Substitutions in a minibinder against a bacterial DUF4390 domain-containing protein

The target is a bacterial DUF4390 domain-containing protein: MLHIYQRICKTAILIIIFTLLNKPCFSSEAFLKDIVVTTSKKELLVYFTAQGCFTKQMEKAILNGVPVTFTYKILLDKKRSFWPDKGIRSLKLFHTIKYDQLKGVFIINRSELPEEIVTSKDFIWAKKLMTTVEVAVVPISALKKGDKYELRLKAELNKVKLPLYLHYIFFFTSLWDFETDWYYINFVY

The starting design is a 67-residue minibinder: DFDEILDKLAKEAREEVGDDGDFLLTEFPDPNNPDRAKFILEISNGTVIIYIYYKDGSYEKEEFKEN

Predicted structure:
Amino acid sequence: MLHIYQRICKTAILIIIFTLLNKPCFSSEAFLKDIVVTTSKKELLVYFTAQGCFTKQMEKAILNGVPVTFTYKILLDKKRSFWPDKGIRSLKLFHTIKYDQLKGVFIINRSELPEEIVTSKDFIWAKKLMTTVEVAVVPISALKKGDKYELRLKAELNKVKLPLYLHYIFFFTSLWDFETDWYYINFVY
Amino acid sequence: DFDEILDKLAKEAREEVGDDGDFLLTEFPDPNNPDRAKFILEISNGTVIIYIYYKDGSYEKEEFKEN
Repeated sequence: MLHIYQRICKTAILIIIFTLLNKPCFSSEAFLKDIVVTTSKKELLVYFTAQGCFTKQMEKAILNGVPVTFTYKILLDKKRSFWPDKGIRSLKLFHTIKYDQLKGVFIINRSELPEEIVTSKDFIWAKKLMTTVEVAVVPISALKKGDKYELRLKAELNKVKLPLYLHYIFFFTSLWDFETDWYYINFVY
Repeated sequence: DFDEILDKLAKEAREEVGDDGDFLLTEFPDPNNPDRAKFILEISNGTVIIYIYYKDGSYEKEEFKEN
């Protein structure tokens, strides 16, 4: 009897260890897609979409009125042959979503559009606004013909401050933090 | 080497458009296939050329023109 319980416990421990050592393929890992680098008449423009940013736990927290903020980092460097790269521009953008439970609407703020606060009852649309970025990086006059440049793009979740009663419901809040890889885009103007 | 390809395409673009012509040549690595990259050349006359290069130097090319 005791030997059977010891074998069952050892097997259960090995299964738990094995599952902890193997990263599940289905874990939502955030990434950037639909990256466009182009020019207008006066500016270098960058477009991209973040995917895999919303977990069910995060969506539940939002519906309970917890504000969530995504951070977008956009860095532009000039490549140099015999020197370290030269920083030209560093942008940090914030997209914030909050649910107003009394009005039944989502409120979206985007730091690059500070006069455009969006309200919507549509959670799918609100998430799209949270994850879609369009920004002018530099004026074209900041670029020199023939020079080589590198854009670095990243999206990540800022830490969320939860009330104590929500900590009990959302233990493992680190499971809904996300961070994309850095995306490196070289260009010549 | 994709850096060499970027340099080659930039040189060819400069020769084609001249010293006064403008272009933007952008390299997009494939995050799922490190042996492949997309290059997009936008020329100020509205021409857009898309290359898909492989590390062996083979490529596919598609040209578009905007009005």

The site is mostly β-strand. The binder's first strand pairs with a target strand, with backbone hydrogen bonds from binder L25 and E27 to target V188 and N186. Binder L24, T26 and F28 cover a largely hydrophobic patch that includes target I35, V37, I185 and F187. The binder's helix rests against target V188, and binder D7 and D22 form salt bridges with target K148 and K145.

All structures and outcomes here are computed predictions about the interface, not measurements. Below, residues belong to the binder unless marked as the target's.

1. E42Q probably leaves the binder holding the target more tightly than the starting design does. On the second strand, E42 hydrogen-bonds to target T38. Glutamine keeps that bond, settles against the same threonine and adds a hydrogen bond to the backbone of target V37 as the pose shifts. The likely reason is that an amide can donate a hydrogen bond, which a carboxylate cannot. This becomes the working design.

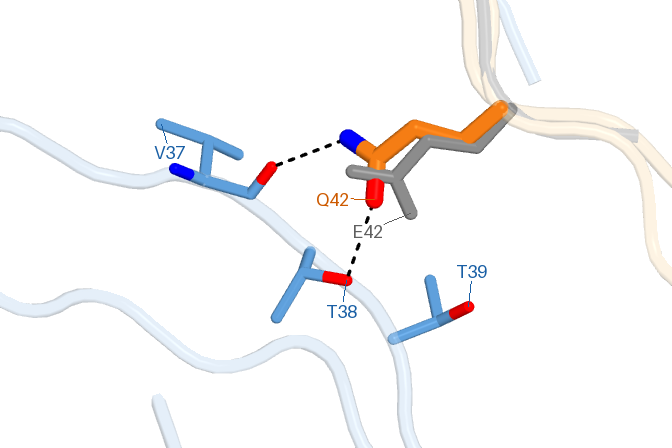
E42Q beside target V37, T38 and T39, with the old side chain in gray, the new one in orange and target residues in blue. Only one of the repeated predictions is pictured each time, with dashes for its possible hydrogen bonds; the text counts only contacts that most of the models share.

2. Under L6F, N32Y and F39Y together, predicted affinity hardly moves. The pose shifts, and helix position 6 trades target K148 for target N186 and F187 while keeping target V188. Loop residue Y32 newly reaches target N22 and K23, and position 39 on the second strand stays off the interface. The extra contacts bring no net gain, so none of these substitutions is kept.

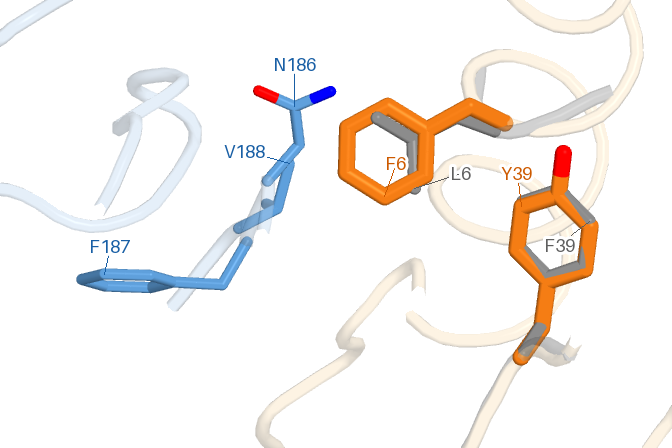
L6F and F39Y with target N186, F187 and V188, the old binder overlaid on the new pose.

3. For F28I, the predicted verdict is an equivalent binder. On the first strand, F28 lies against target I35 and I185, whereas isoleucine only grazes target I35. Losing that packing costs little, which suggests the phenyl ring contributes little overall. The working design is unchanged.

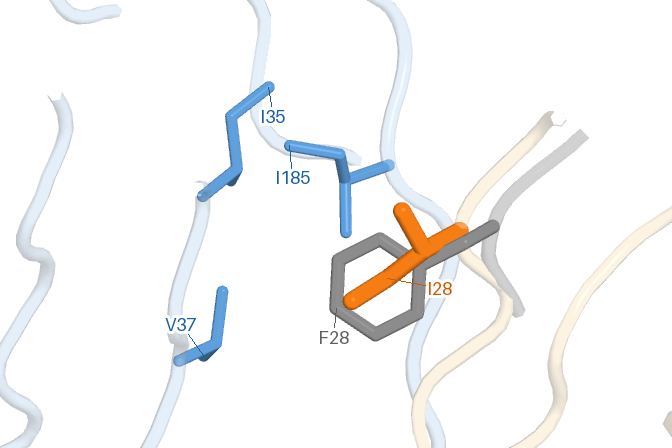
F28I beside target I35, V37 and I185.

4. Next to the working design, the E27M variant is expected to bind about equally well. Methionine gives up a side-chain hydrogen bond to target N186 but preserves the backbone pairing and packing there. The carboxylate therefore seems dispensable, though this variant is not adopted.

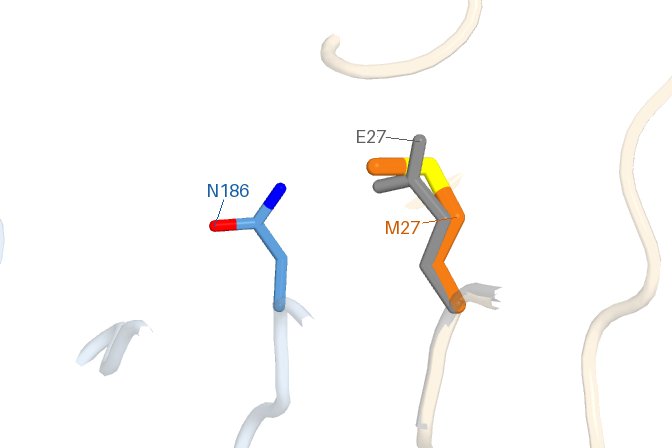
E27M beside target N186.

5. After E27F, the binder is predicted to bind more loosely. Phenylalanine also retains the backbone bond and packing with target N186 and loses the side-chain bond. Methionine does the same without penalty, so the contacts do not explain the drop. Perhaps a rigid ring fits less easily than a flexible chain. The substitution is dropped.

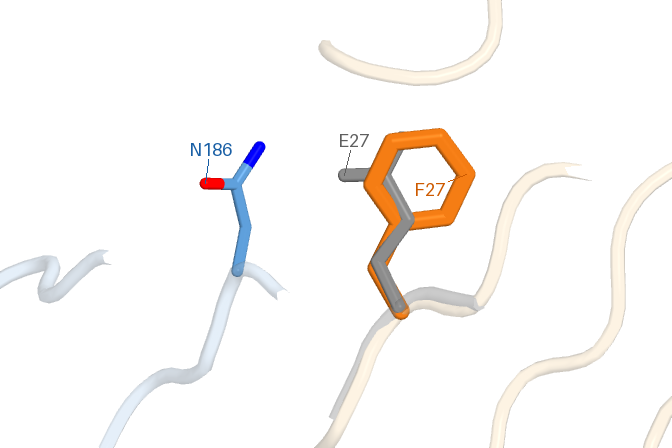
E27F beside target N186.

6. The F28H variant looks, in the model, like a better binder than the working design. Histidine stays against target I185 and lets go of target I35. Elsewhere, P29 gains a backbone hydrogen bond to target Y183, T26 meets target I185, and L6 meets target N186. The smaller, more polar ring may let the neighboring chain sit closer. F28H joins E42Q in the working design.

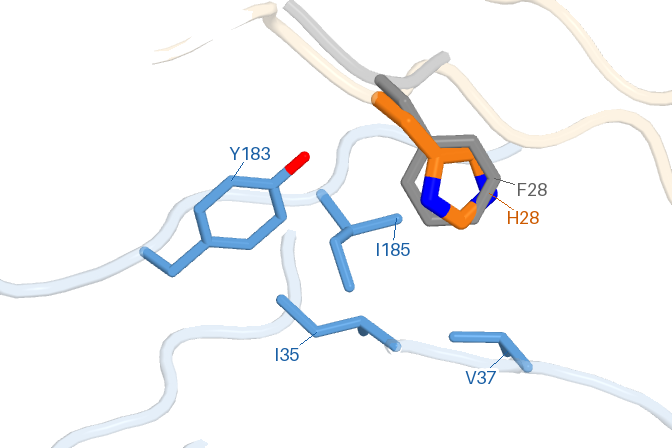
F28H among target I35, V37, Y183 and I185.

7. D22N is predicted to leave binding about as tight as before. This loop residue's salt bridge with target K145 becomes a neutral hydrogen bond. G21 adds a backbone bond to that lysine, while P29 loses its hold on target Y183. These changes may offset one another, and D22 stays.

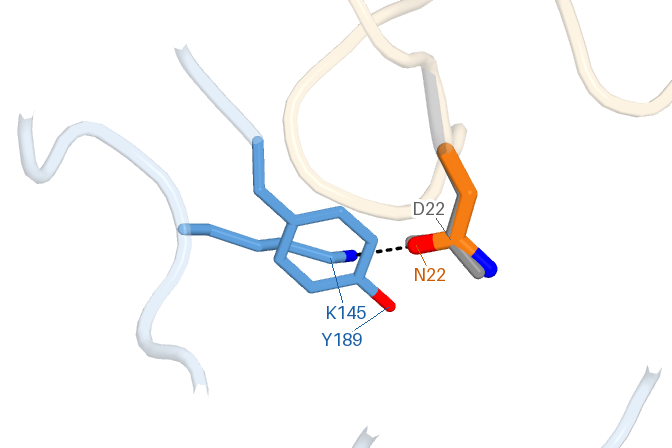
D22N beside target K145 and Y189.

8. Under T26S, E27M and F39Y together, computed affinity moves upward. T26 sits against target V37, I185 and F187, whereas serine only brushes target I185, N186 and F187. M27 maintains the pairing with target N186, and Y39 makes no lasting target contact.

Around them, L24 gains target Y189, H28 gains target I35, and P31 replaces P29 against target Y183, while F23 eases off target V188. A smaller residue at 26 may let the strand reseat, but no variant isolates that substitution. All three enter the working design.

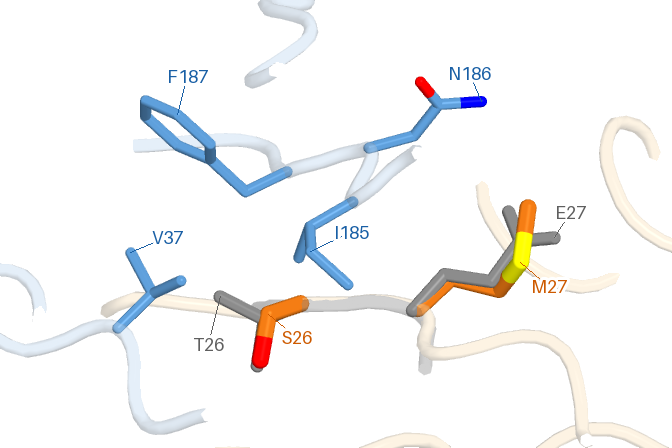
T26S and E27M with target V37, I185, N186 and F187.

9. For Y51W, the modelled verdict is an equivalent binder. The pose shifts, but neither aromatic residue at this third-strand position steadily touches the target, so the larger ring apparently has nothing to offer the interface. Y51 stays.

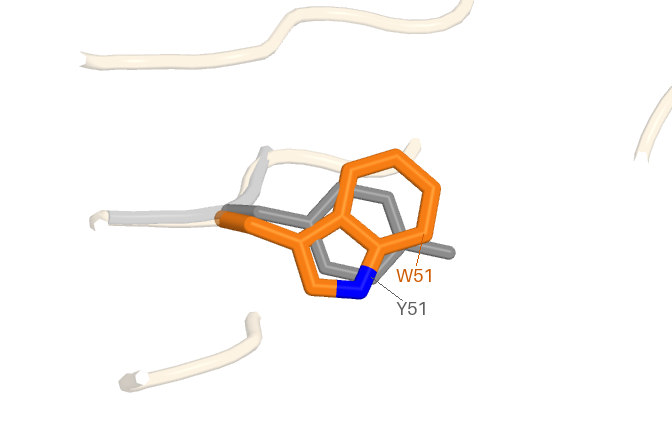
Y51W with the old binder overlaid on the new pose and no target residue near enough to draw.

10. Compared with the working design, the K8R variant is predicted to bind about equally well. The swap preserves positive charge at a helix position where neither residue engages the target, which fits the lack of effect. K8 stays.

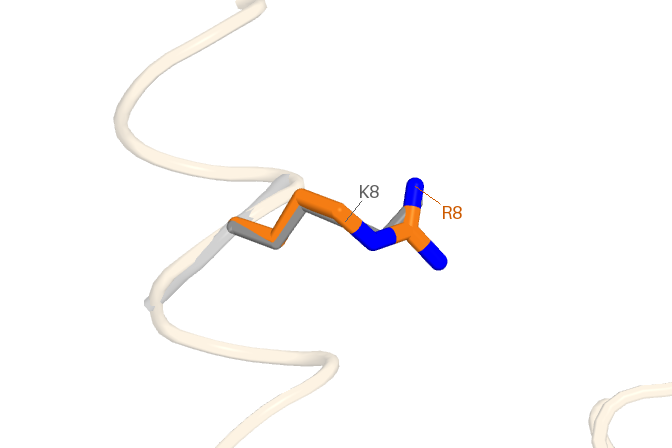
K8R, with no target residue near enough to draw.

11. After F23L, the binder is expected to bind much as before. Both side chains only skim target V188 and Y189 from the start of the first strand. So light a contact seems indifferent to aromatic versus aliphatic character, and F23 is retained.

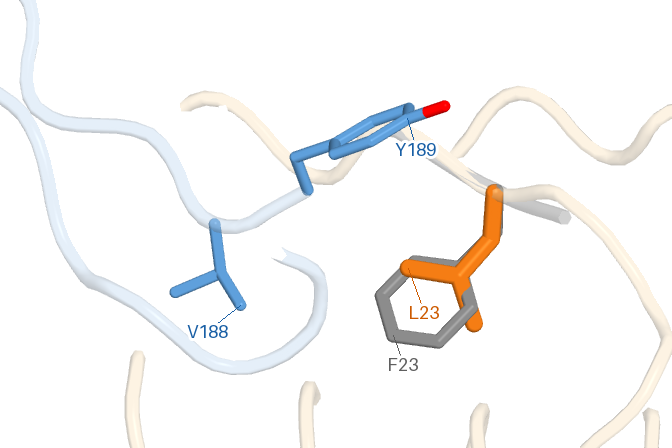
F23L beside target V188 and Y189.

12. The A10L variant is modelled as a worse binder than the working design. Leucine touches target V188 as alanine does, but the pose shifts and L6 loses target N186 and V188. R14 also moves away from the like-charged target K145, a relief that is apparently not enough. The extra bulk probably props the helix away from the target, and A10 stays.

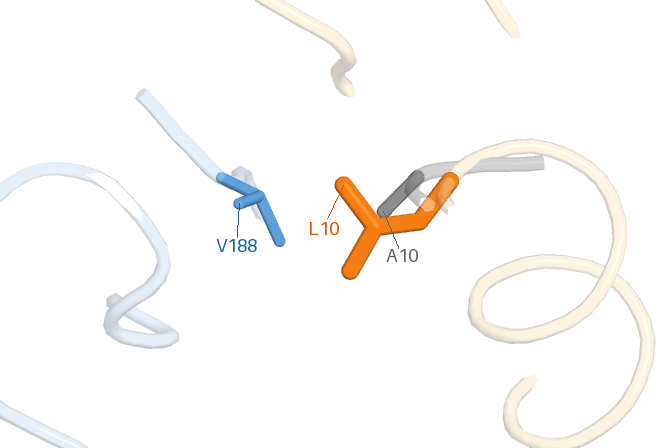
A10L beside target V188.

13. Together, L25I, S26N and H28Y are predicted to leave the binder holding the target far less tightly. I25 keeps its backbone bond and adds packing at target V188. N26 lies against target V37 and F187, Y28 adds target Y183 to the histidine's contacts, and both hydrogen-bond to the backbone of target V37. These added contacts do not explain the loss. Crowding along the strand is possible, but no single substitution can be blamed, and all are discarded.

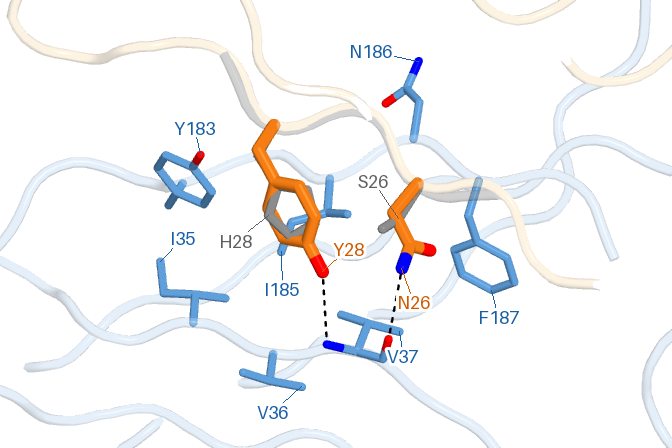
H28Y and S26N with nearby target residues, including I35, V37, Y183, I185 and F187.

14. Under S26F, predicted affinity falls steeply. Serine makes only glancing contact with target I185, N186 and F187, and with phenylalanine the binder cannot be placed reliably, so there are no new contacts to interpret. A large ring plausibly cannot fit while the strands stay paired. S26 stays.

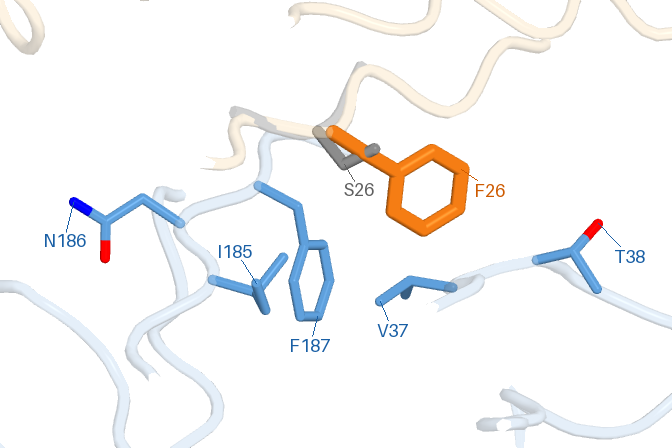
S26F overlaid on the earlier design's pose, with target V37, T38, I185, N186 and F187.

15. For D7Y, D20Q and H28R combined, the computed verdict is a greatly impaired binder. Y7 leans on target K148 but cannot form the aspartate's salt bridge, and loop position 20 loses its faint contact with target K145. R28 leaves target I35 and I185 for target Y183. In the shifted pose, L6 loses target N186 and P31 loses target Y183. Lost charge pairing and lost hydrophobic cover could both contribute, and the set is dropped.

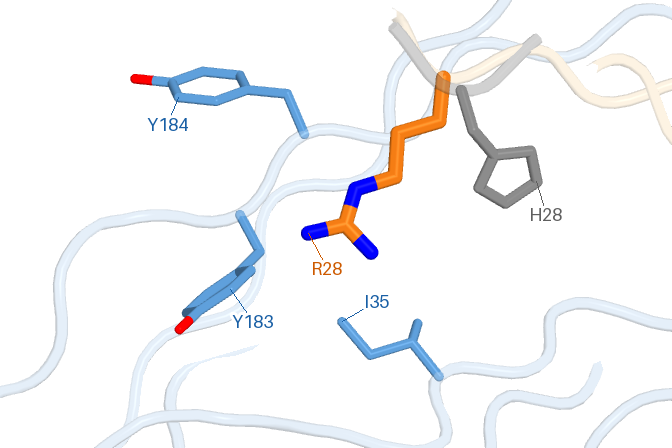
H28R with target I35, Y183 and Y184, the old binder overlaid on the new pose.

16. Next to the working design, the S26E variant is expected to bind far worse. Glutamate reaches target V37 and F187, and F23 regains target V188, but L6 loses target N186 and Q42 no longer nestles against target T38. Putting a longer, charged side chain into this hydrophobic patch probably costs both room and hydration. Serine is retained.

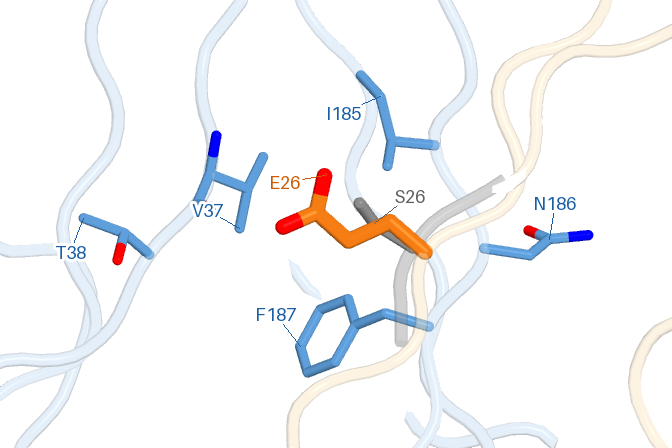
S26E among target V37, T38, I185, N186 and F187.

17. After D20S, predicted binding is about as before. Aspartate and serine both make only marginal contact with target K145, so this loop charge seems to matter little. The working design keeps D20.

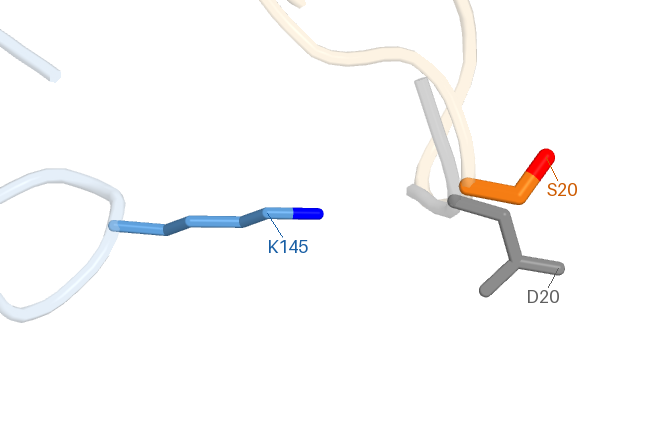
D20S beside target K145.

18. The variant with L6M, D7I and D22E looks, by prediction, like a far worse binder. M6 preserves the contacts with target N186 and V188, but the pose shifts and both salt bridges disappear. I7 has no steady target contact, and E22, though still acidic, only grazes target K145 and Y189. The lost bridges are a plausible cause, although the substitutions are not tested separately. None is kept.

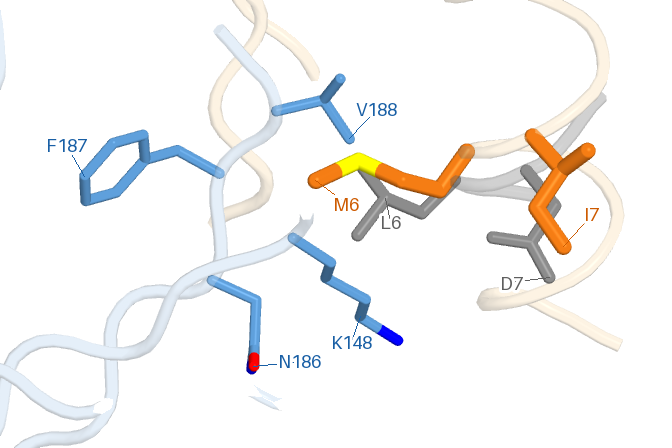
L6M and D7I with target K148, N186, F187 and V188.

The best overall is design 8, which carries T26S, E27M, F28H, F39Y and E42Q. Its interface is confidently modelled, and it is predicted to bind far better than the start: DFDEILDKLAKEAREEVGDDGDFLLSMHPDPNNPDRAKYILQISNGTVIIYIYYKDGSYEKEEFKEN

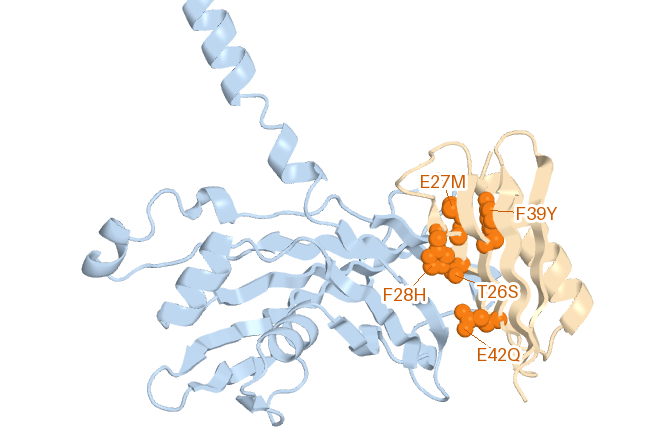
The final complex, with the target in pale blue, the binder in pale orange and side chains that differ from the start as orange spheres.

For this target, the predictions favor a binder strand paired through positions 25 and 27 with target V188 and N186. Beside that pairing, L24 covers target V37, T38, F187 and Y189, and P31 rests on target Y183. Histidine is preferred to phenylalanine at 28, glutamate or methionine suits 27, and position 26 does best with a small residue such as serine. An amide at 42 adds hydrogen bonding at target V37 and T38.

The favored arrangement also keeps L6 and a small A10 against target V188, with aspartates at 7 and 22 facing target K148 and K145. Asparagine is tolerated at 22, and the case for D7 rests on combined substitutions only. The predictions argue against bulk at 10, a phenyl ring at 27, large or charged residues at 26, and giving up both salt bridges. Throughout, they appear to reward a close fit of strand and helix more than extra side-chain contacts.